# Mutating a nanobody against ATP synthase F1 subunit epsilon

The starting design is a nanobody that lies across several strands of its target, ATP synthase F1 subunit epsilon, and reaches an adjoining loop. All structures and binding effects here are computed predictions, not laboratory measurements.

Target sequence: MLVNIINLEKIIYSDETDEAVLPGREGQLTILPHHAPLITLLKKGKIKLRKKGEERLFEIDEGILEVNPKEVNILVTLPANAAH

Starting design: QVQLVESGGALVQPGGSLRLSCAASGFTSSVSSNRWYRQAPGKEREWVAGILTAIGKTRYEDSVKGRFTISRDDARNTVYLQMNSLKPEDTAVYYCAKAEFRLGRRPVLYWGQGTQVTVSS

The predicted pose of the binder on its target:
């Protein structure tokens, strides 16, 4: 599945990804390919991405998750120590 | 067809104020962010401020914190940049931008044509 992460300054990540784990406002979310459509708010925490057994972590302040049939779109603000 | 149009750039004295506007049309994404950038002559374009549309969360480049405020009018689909305590170093062309998610593709930033702000005595 295509996963896109954008902060208020730039695109942080855009790649084919096997799994995304996100800090949803109502609890942890795990997004796999063909997940049902949803839009929800993200709280402070870490986004974990897995691609071919490799993990990548992004610390976030707040955000919005949109899952649709083609892609996973994530708009975030970053913690002050990570810029914007 | 997407479009961003900046307005409000002018010549002002140091210590003065300006309000820039960015009117958006033709965008269909339900999830987006609005941003302001600036480019001084001979310099790279730099990020100034941004806002997450649905949440209203804002961020600012360090040199403009406390002086500039980004805000949004949802009814008019317009984003503002209130610039106070202007300095000669703020002289630049100011661009608004909006991120657009494209189905099955990498996201893209759409840019306005820019509005000139000049701070000079």
């Amino acid at each position: 599945m295509l996963v896109n992460i954008i902060n208020l300054e730039k695109i942080i990540y855009s790649d084919e990804t096997d799994e995304a784990v996100l800090p949803g406002r109502e609890g942890q979310l795990t997004i796999l390919p063909h997940h049902a459509p949803l839009i929800t708010l993200l709280k402070k925490g870490k986004i974990k991405l897995r691609k071919k057994g490799e993990e990548r972590l992004f610390e976030i302040d707040e955000g919005i998750l949109e899952v649709n049939p083609k892609e996973v779109n994530i708009l975030v603000t970053l913690p002050a120590n990570a810029a914007h | 067809q997407v479009q961003l149009v900046e307005s409000g750039g002018a010549l002002v004295q140091p210590g003065g104020s300006l309000r820039l506007s960015c009117a958006a049309s033709g965008f269909t994404s339900s999830v987006s962010s609005n941003r302001w950038y600036r480019q001084a002559p001979g310099k790279e374009r730099e990020w100034v401020a941004g806002i997450l549309t649905a949440i209203g969360k804002t961020r600012y480049e360090d040199s403009v914190k406390g002086r500039f405020t980004i805000s949004r009018d949802d009814a008019r689909n317009t984003v503002y940049l209130q610039m106070n305590s202007l300095k000669p170093e703020d002289t630049a062309v100011y661009y608004c931008a909006k991120a657009e998610f494209r189905l099955g593709r990498r996201p893209v930033l759409y840019w306005g044509q820019g509005t000139q702000v000049t701070v000079s005595s």

Numbering is sequential along each chain and follows no antibody scheme. The binder uses all three of its binding loops, CDR1, CDR2 and CDR3. Its V31, L52 and F101 gather around target L75, while its R35, Y37 and W47 hydrogen-bond to the target's loop backbone from N7 to E9. Binder K57 and R59 form salt bridges with an acidic patch, target D61 and E62.

## G to F at position 104

I need a binder at least as good as the running best, here the starting design. Does G to F at position 104 clear that bar?

Result: No, it is predicted to fall short. The backbone of this CDR3 glycine hydrogen-bonds to target E71. With phenylalanine, the binder cannot be placed reliably, so the cause is unclear.

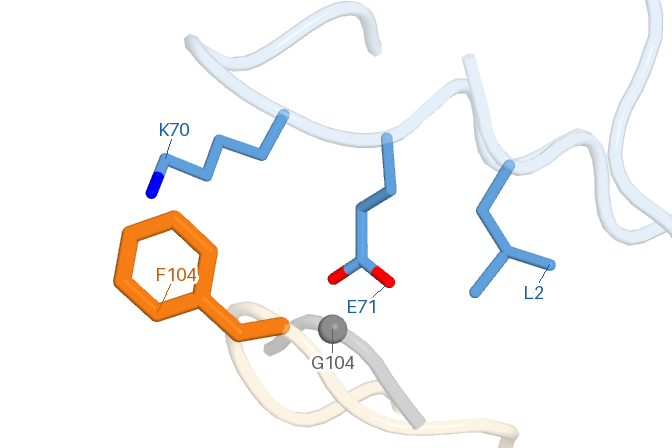
G to F at position 104, with the old residue in gray, the new in orange, and target L2, K70 and E71 in blue. Each close-up shows one of several predicted models, with close polar atoms joined by dashes; the description keeps to bonds found in a majority of the models.

## R to S at position 59

Does R to S at position 59 lose or gain affinity?

Result: It loses a great deal of predicted affinity. In CDR2, R59 lies against target L8, T77 and H84, pairs with D61 and hydrogen-bonds to the L78 backbone. The serine design has no dependable fit, probably because serine is too short to reach these partners.

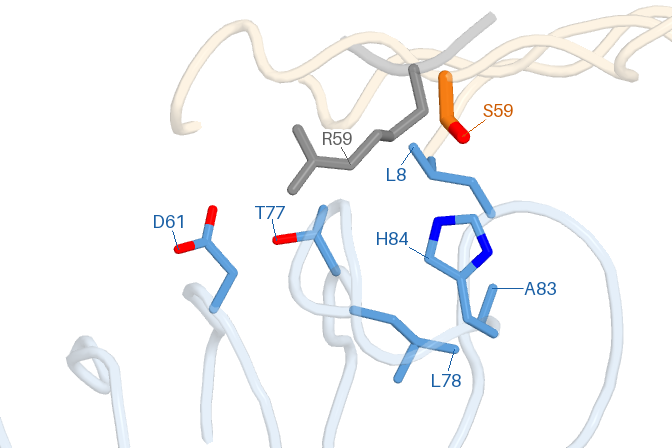
R to S at position 59, among target L8, D61, T77, L78 and H84.

## G to V at position 50

Does G to V at position 50 hurt or help binding?

Result: It hurts predicted binding badly. This CDR2 glycine just grazes target L8. The valine design's placement is uncertain, but there may be no room for a branched side chain here.

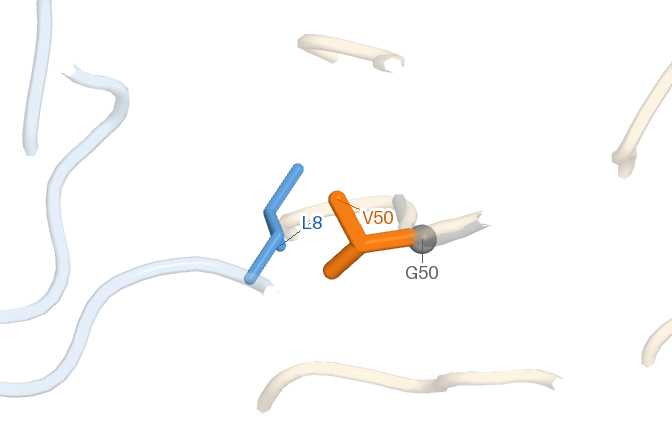
G to V at position 50 near target L8, with the variant laid onto the earlier design's pose.

## R to W at position 35

After R to W at position 35, does the nanobody bind more or less avidly?

Result: Far less avidly, the prediction suggests. From CDR1, R35 hydrogen-bonds to the backbone of target N7, L8 and E9. No convincing complex emerges with tryptophan, whose rigid ring presumably cannot replace arginine's fan of hydrogen-bond donors.

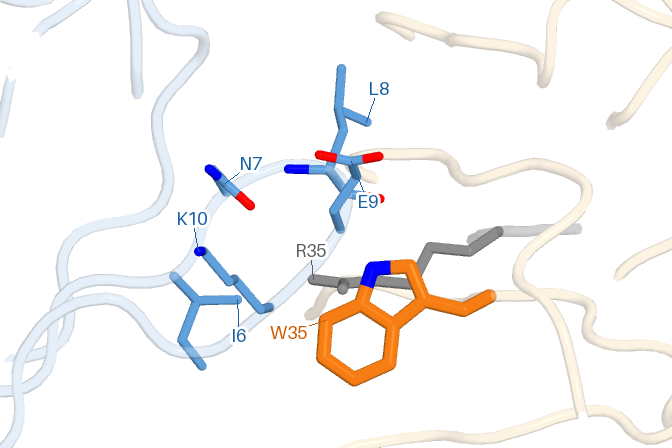
R to W at position 35, beside target N7, L8 and E9.

## R to Q at position 59

Does R to Q at position 59 weaken binding?

Result: No, predicted binding looks about the same. Glutamine gives up the salt bridge to target D61 and the contact with H84, yet still meets L8, T77 and the L78 backbone. Set beside serine, this suggests that reach matters more than charge. The running best keeps arginine.

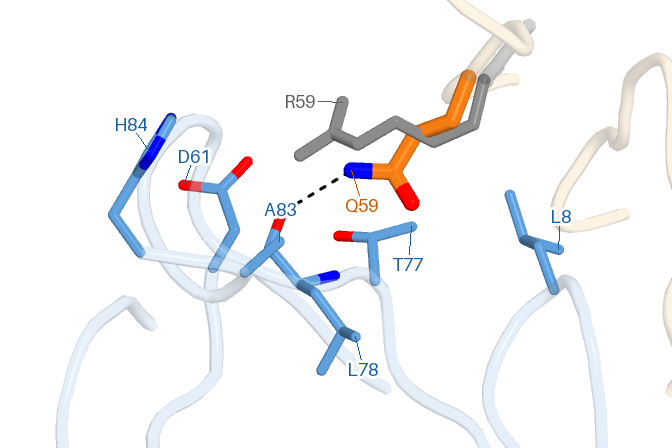
R to Q at position 59, among target L8, D61, T77 and L78.

## R to N at position 35

Does R to N at position 35 strengthen the binder's hold?

Result: No, modelled binding gets weaker, and the binder's position becomes doubtful. Asparagine can donate hydrogen bonds, but is probably too short to reproduce arginine's bonds to the target loop.

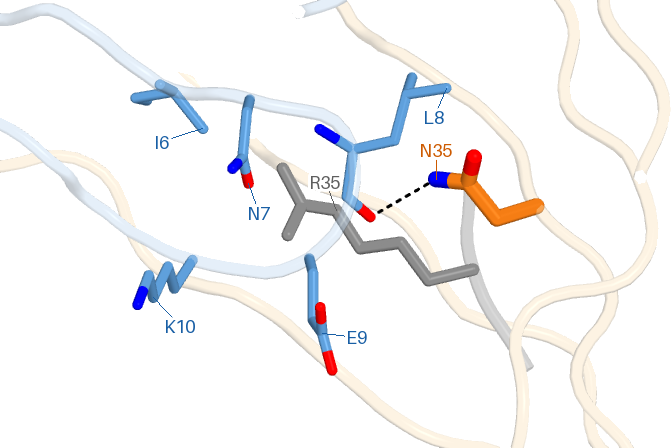
R to N at position 35, beside target N7, L8 and E9.

## L to R at position 103

Is the design with L to R at position 103 at least as good as the running best?

Result: Yes, it is predicted to surpass it. The CDR3 leucine rests against target K70, whereas arginine only brushes E71, and binder F101 loses contact with target N4. These contacts do not explain the gain, though a positive charge near the acidic E71 may help. The mutation is carried forward.

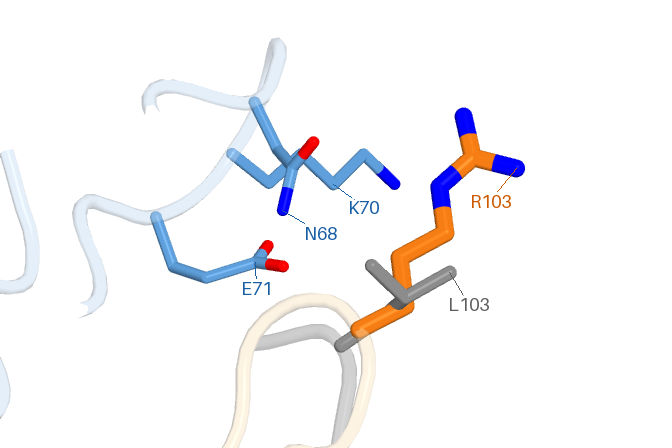
L to R at position 103, near target N68, K70 and E71.

## S to E at position 33

Does S to E at position 33 lose or gain affinity relative to the running best?

Result: Computed affinity drops sharply. This CDR1 serine lightly touches target I6, N7, L8 and L75. Glutamate yields no trustworthy arrangement, plausibly because it pushes a larger, charged group into a tight and mostly hydrophobic spot.

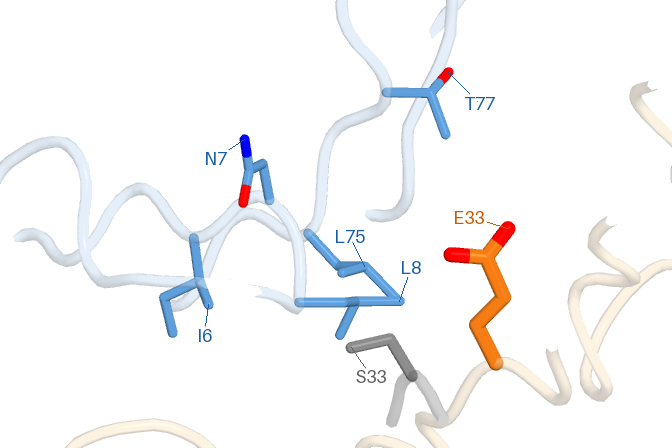
S to E at position 33, facing target I6, N7, L8 and L75.

## P to F at position 107

Does P to F at position 107 help or hurt?

Result: It is predicted to hurt severely. The CDR3 proline nestles against target N4, I6 and I11, while the phenylalanine design has no well-defined seat. Proline may supply both a compact surface and a useful constraint on loop shape.

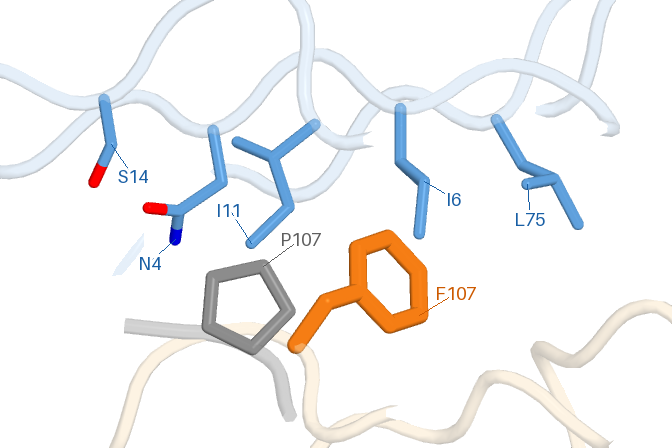
P to F at position 107, against target N4, I6 and I11.

## S to Y at position 33

After S to Y at position 33, is binding more or less avid?

Result: Much less avid, as modelled. Serine's light contacts with target I6, N7, L8 and L75 give way to an uncertain complex. Since neutral tyrosine fares poorly like glutamate, size is a likely shared problem.

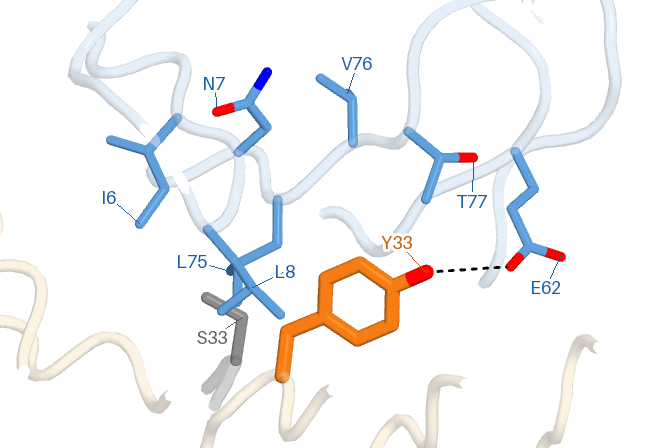
S to Y at position 33, facing target I6, N7, L8 and L75.

## I to V at position 55

Does I to V at position 55 weaken binding?

Result: No, computed binding looks essentially unaffected. The CDR2 isoleucine covers target L41, G63 and I64, while the smaller valine merely skims L41 and E62. The extra packing seems to add little. The running best keeps isoleucine.

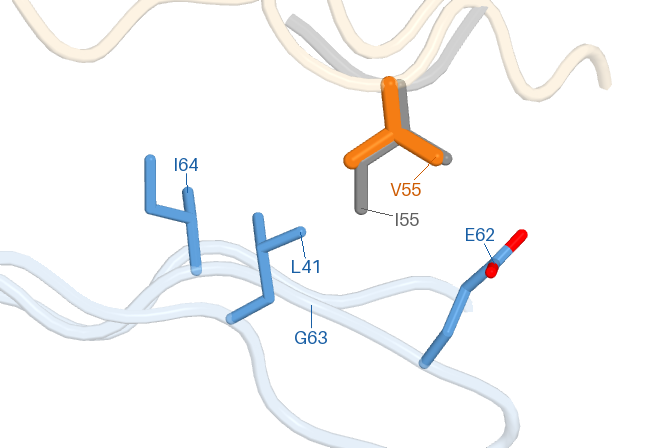
I to V at position 55, near target L41, E62, G63 and I64.

## L to E at position 109

Does L to E at position 109 strengthen the hold on the target?

Result: Yes, it greatly strengthens predicted binding. This CDR3 leucine has no lasting target contact, but glutamate settles against target I11. Binder S33 and R35 gain hydrogen bonds to the backbone of target N7 and E9, respectively, while binder V31, W47 and I55 each shed some packing. The benefit may come from a better seating on the target loop. This design becomes the running best.

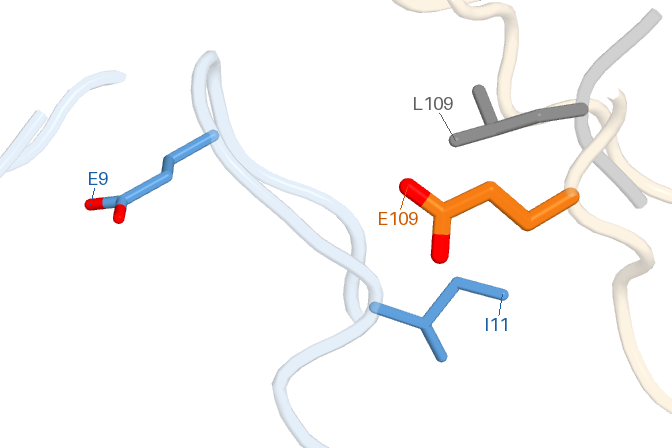
L to E at position 109, beside target E9 and I11.

## I to N at position 55

Does the design with I to N at position 55 at least match the running best?

Result: No, its predicted binding falls short. Isoleucine now only grazes target E62 and G63. Asparagine hydrogen-bonds to E62, and binder R106 gains a bond to target S14, but binder L52 loses its packing against target V76. The new bonds may not repay the cost of taking polar groups out of water.

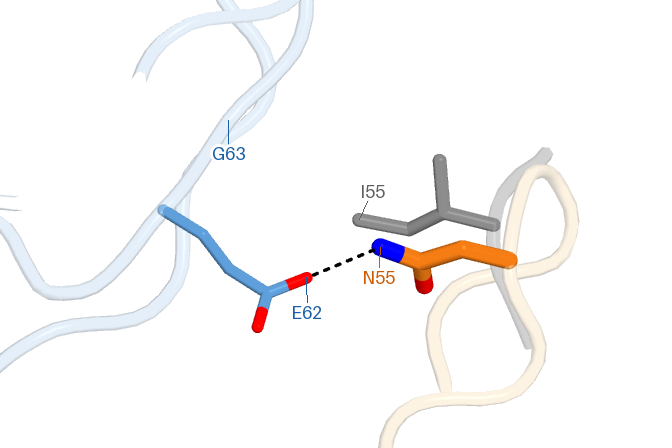
I to N at position 55, near target E62 and G63.

## V to M at position 31

Does V to M at position 31 gain or lose affinity?

Result: It gains predicted affinity. In the running best, this CDR1 valine scarcely reaches target L75. Methionine lies across I64, E66 and L75, although binder R35 loses contact with target K10. The longer, flexible side chain probably fills this largely hydrophobic strand surface better. The mutation is carried forward.

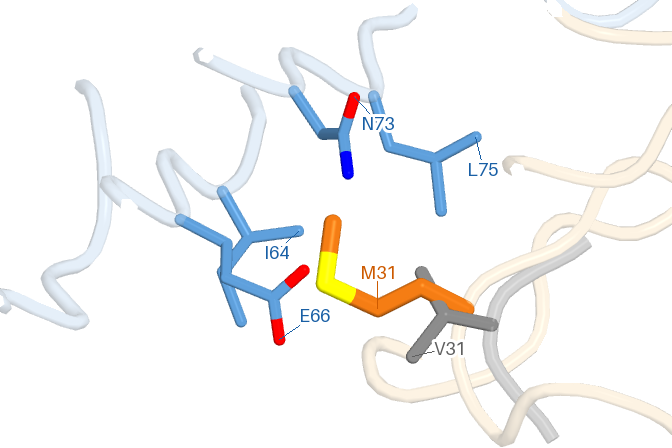
V to M at position 31, over target I64, E66, N73 and L75.

## L to Y at position 52

Does L to Y at position 52 hurt or help binding?

Result: It hurts modelled binding greatly. Tyrosine retains this CDR2 leucine's packing with target L8, L75, V76 and T77 and adds hydrogen bonds to the V76 and T77 backbone. Binder R35 and R59 also gain contacts, while binder R106 leaves target L2. The contacts do not account for so large a loss, though fitting the ring might impose strain.

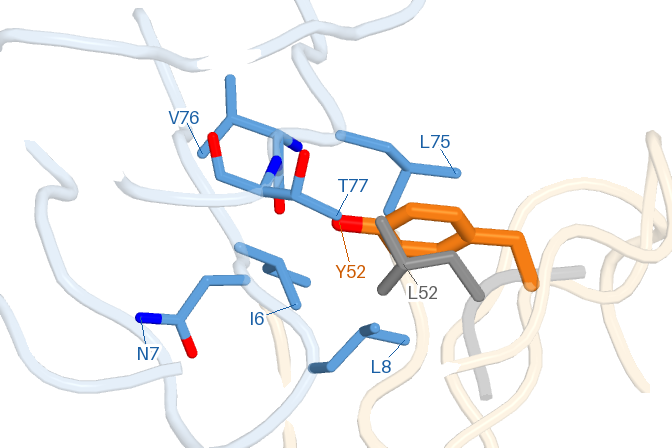
L to Y at position 52, against target L8, L75, V76 and T77.

## G to K at position 104

After G to K at position 104, does the nanobody bind more or less avidly?

Result: Apparently neither; predicted binding looks unchanged. Lysine preserves glycine's backbone hydrogen bond to target E71 and adds contact with K70, and binder R59 gains a bond to the target A83 backbone. Phenylalanine's loss therefore seems not to reflect a strict need for glycine. The running best stays as it is.

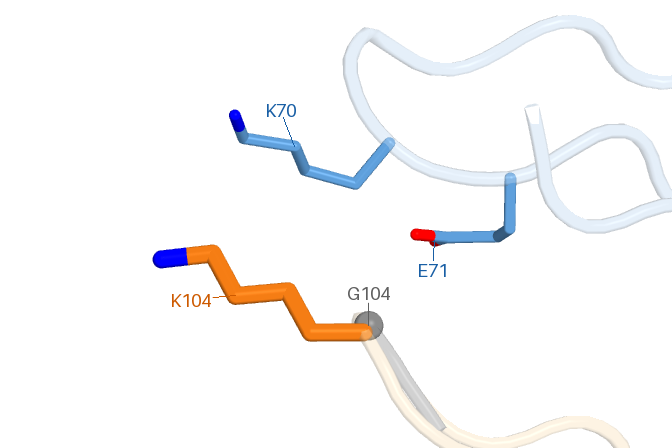
G to K at position 104, beside target K70 and E71.

## S to R at position 33

Does S to R at position 33 weaken binding?

Result: Yes, it is predicted to. Arginine keeps serine's hydrogen bond to the target N7 backbone, adds one to the E9 backbone and presses against I6, N7, L8 and K10. However, binder R35 loses its packing with target L8, and binder Y37 and W47 lose their hydrogen bonds to the loop. A large residue here appears to displace its neighbours, and serine stays.

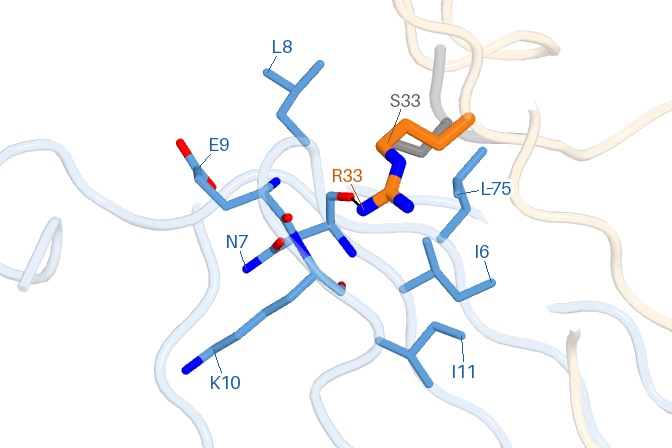
S to R at position 33, along target I6, N7, L8, E9 and K10.

## The overall best and what the target wants

The best design combines V to M at position 31, L to R at position 103 and L to E at position 109. It is predicted to bind far better than the starting design, with a confidently modelled interface.

Final design: QVQLVESGGALVQPGGSLRLSCAASGFTSSMSSNRWYRQAPGKEREWVAGILTAIGKTRYEDSVKGRFTISRDDARNTVYLQMNSLKPEDTAVYYCAKAEFRRGRRPVEYWGQGTQVTVSS

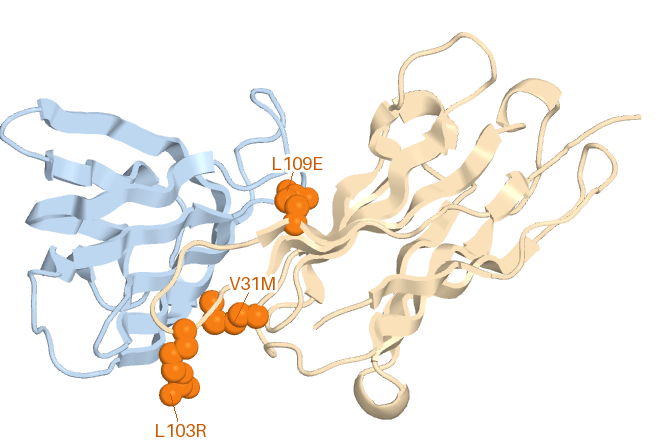
The final complex, with the target in pale blue, the binder in pale orange and the mutated side chains as orange spheres.

On the target's strands, the predictions favor hydrophobic side chains of fitting size. Binder M31, L52 and F101 surround target L75, and binder P107 sits on target I6 and I11. Binder position 55 accepts isoleucine or valine.

At the target loop, they favor hydrogen bonds to the backbone, supplied by binder S33, Y37 and W47, with arginine alongside at position 35 and glutamate at 109. Binder positions 33 and 50 do best small, while 59 suits a long polar residue, charged or neutral. Near target E71, arginine is preferred to leucine at binder position 103, and glycine or lysine serves at 104.

The predictions argue against aromatic replacements at binder positions 33, 35, 52, 104 and 107, short side chains at 35 and 59, and asparagine at 55. Extra contacts alone are a poor guide, since several designs add hydrogen bonds and still lose predicted affinity.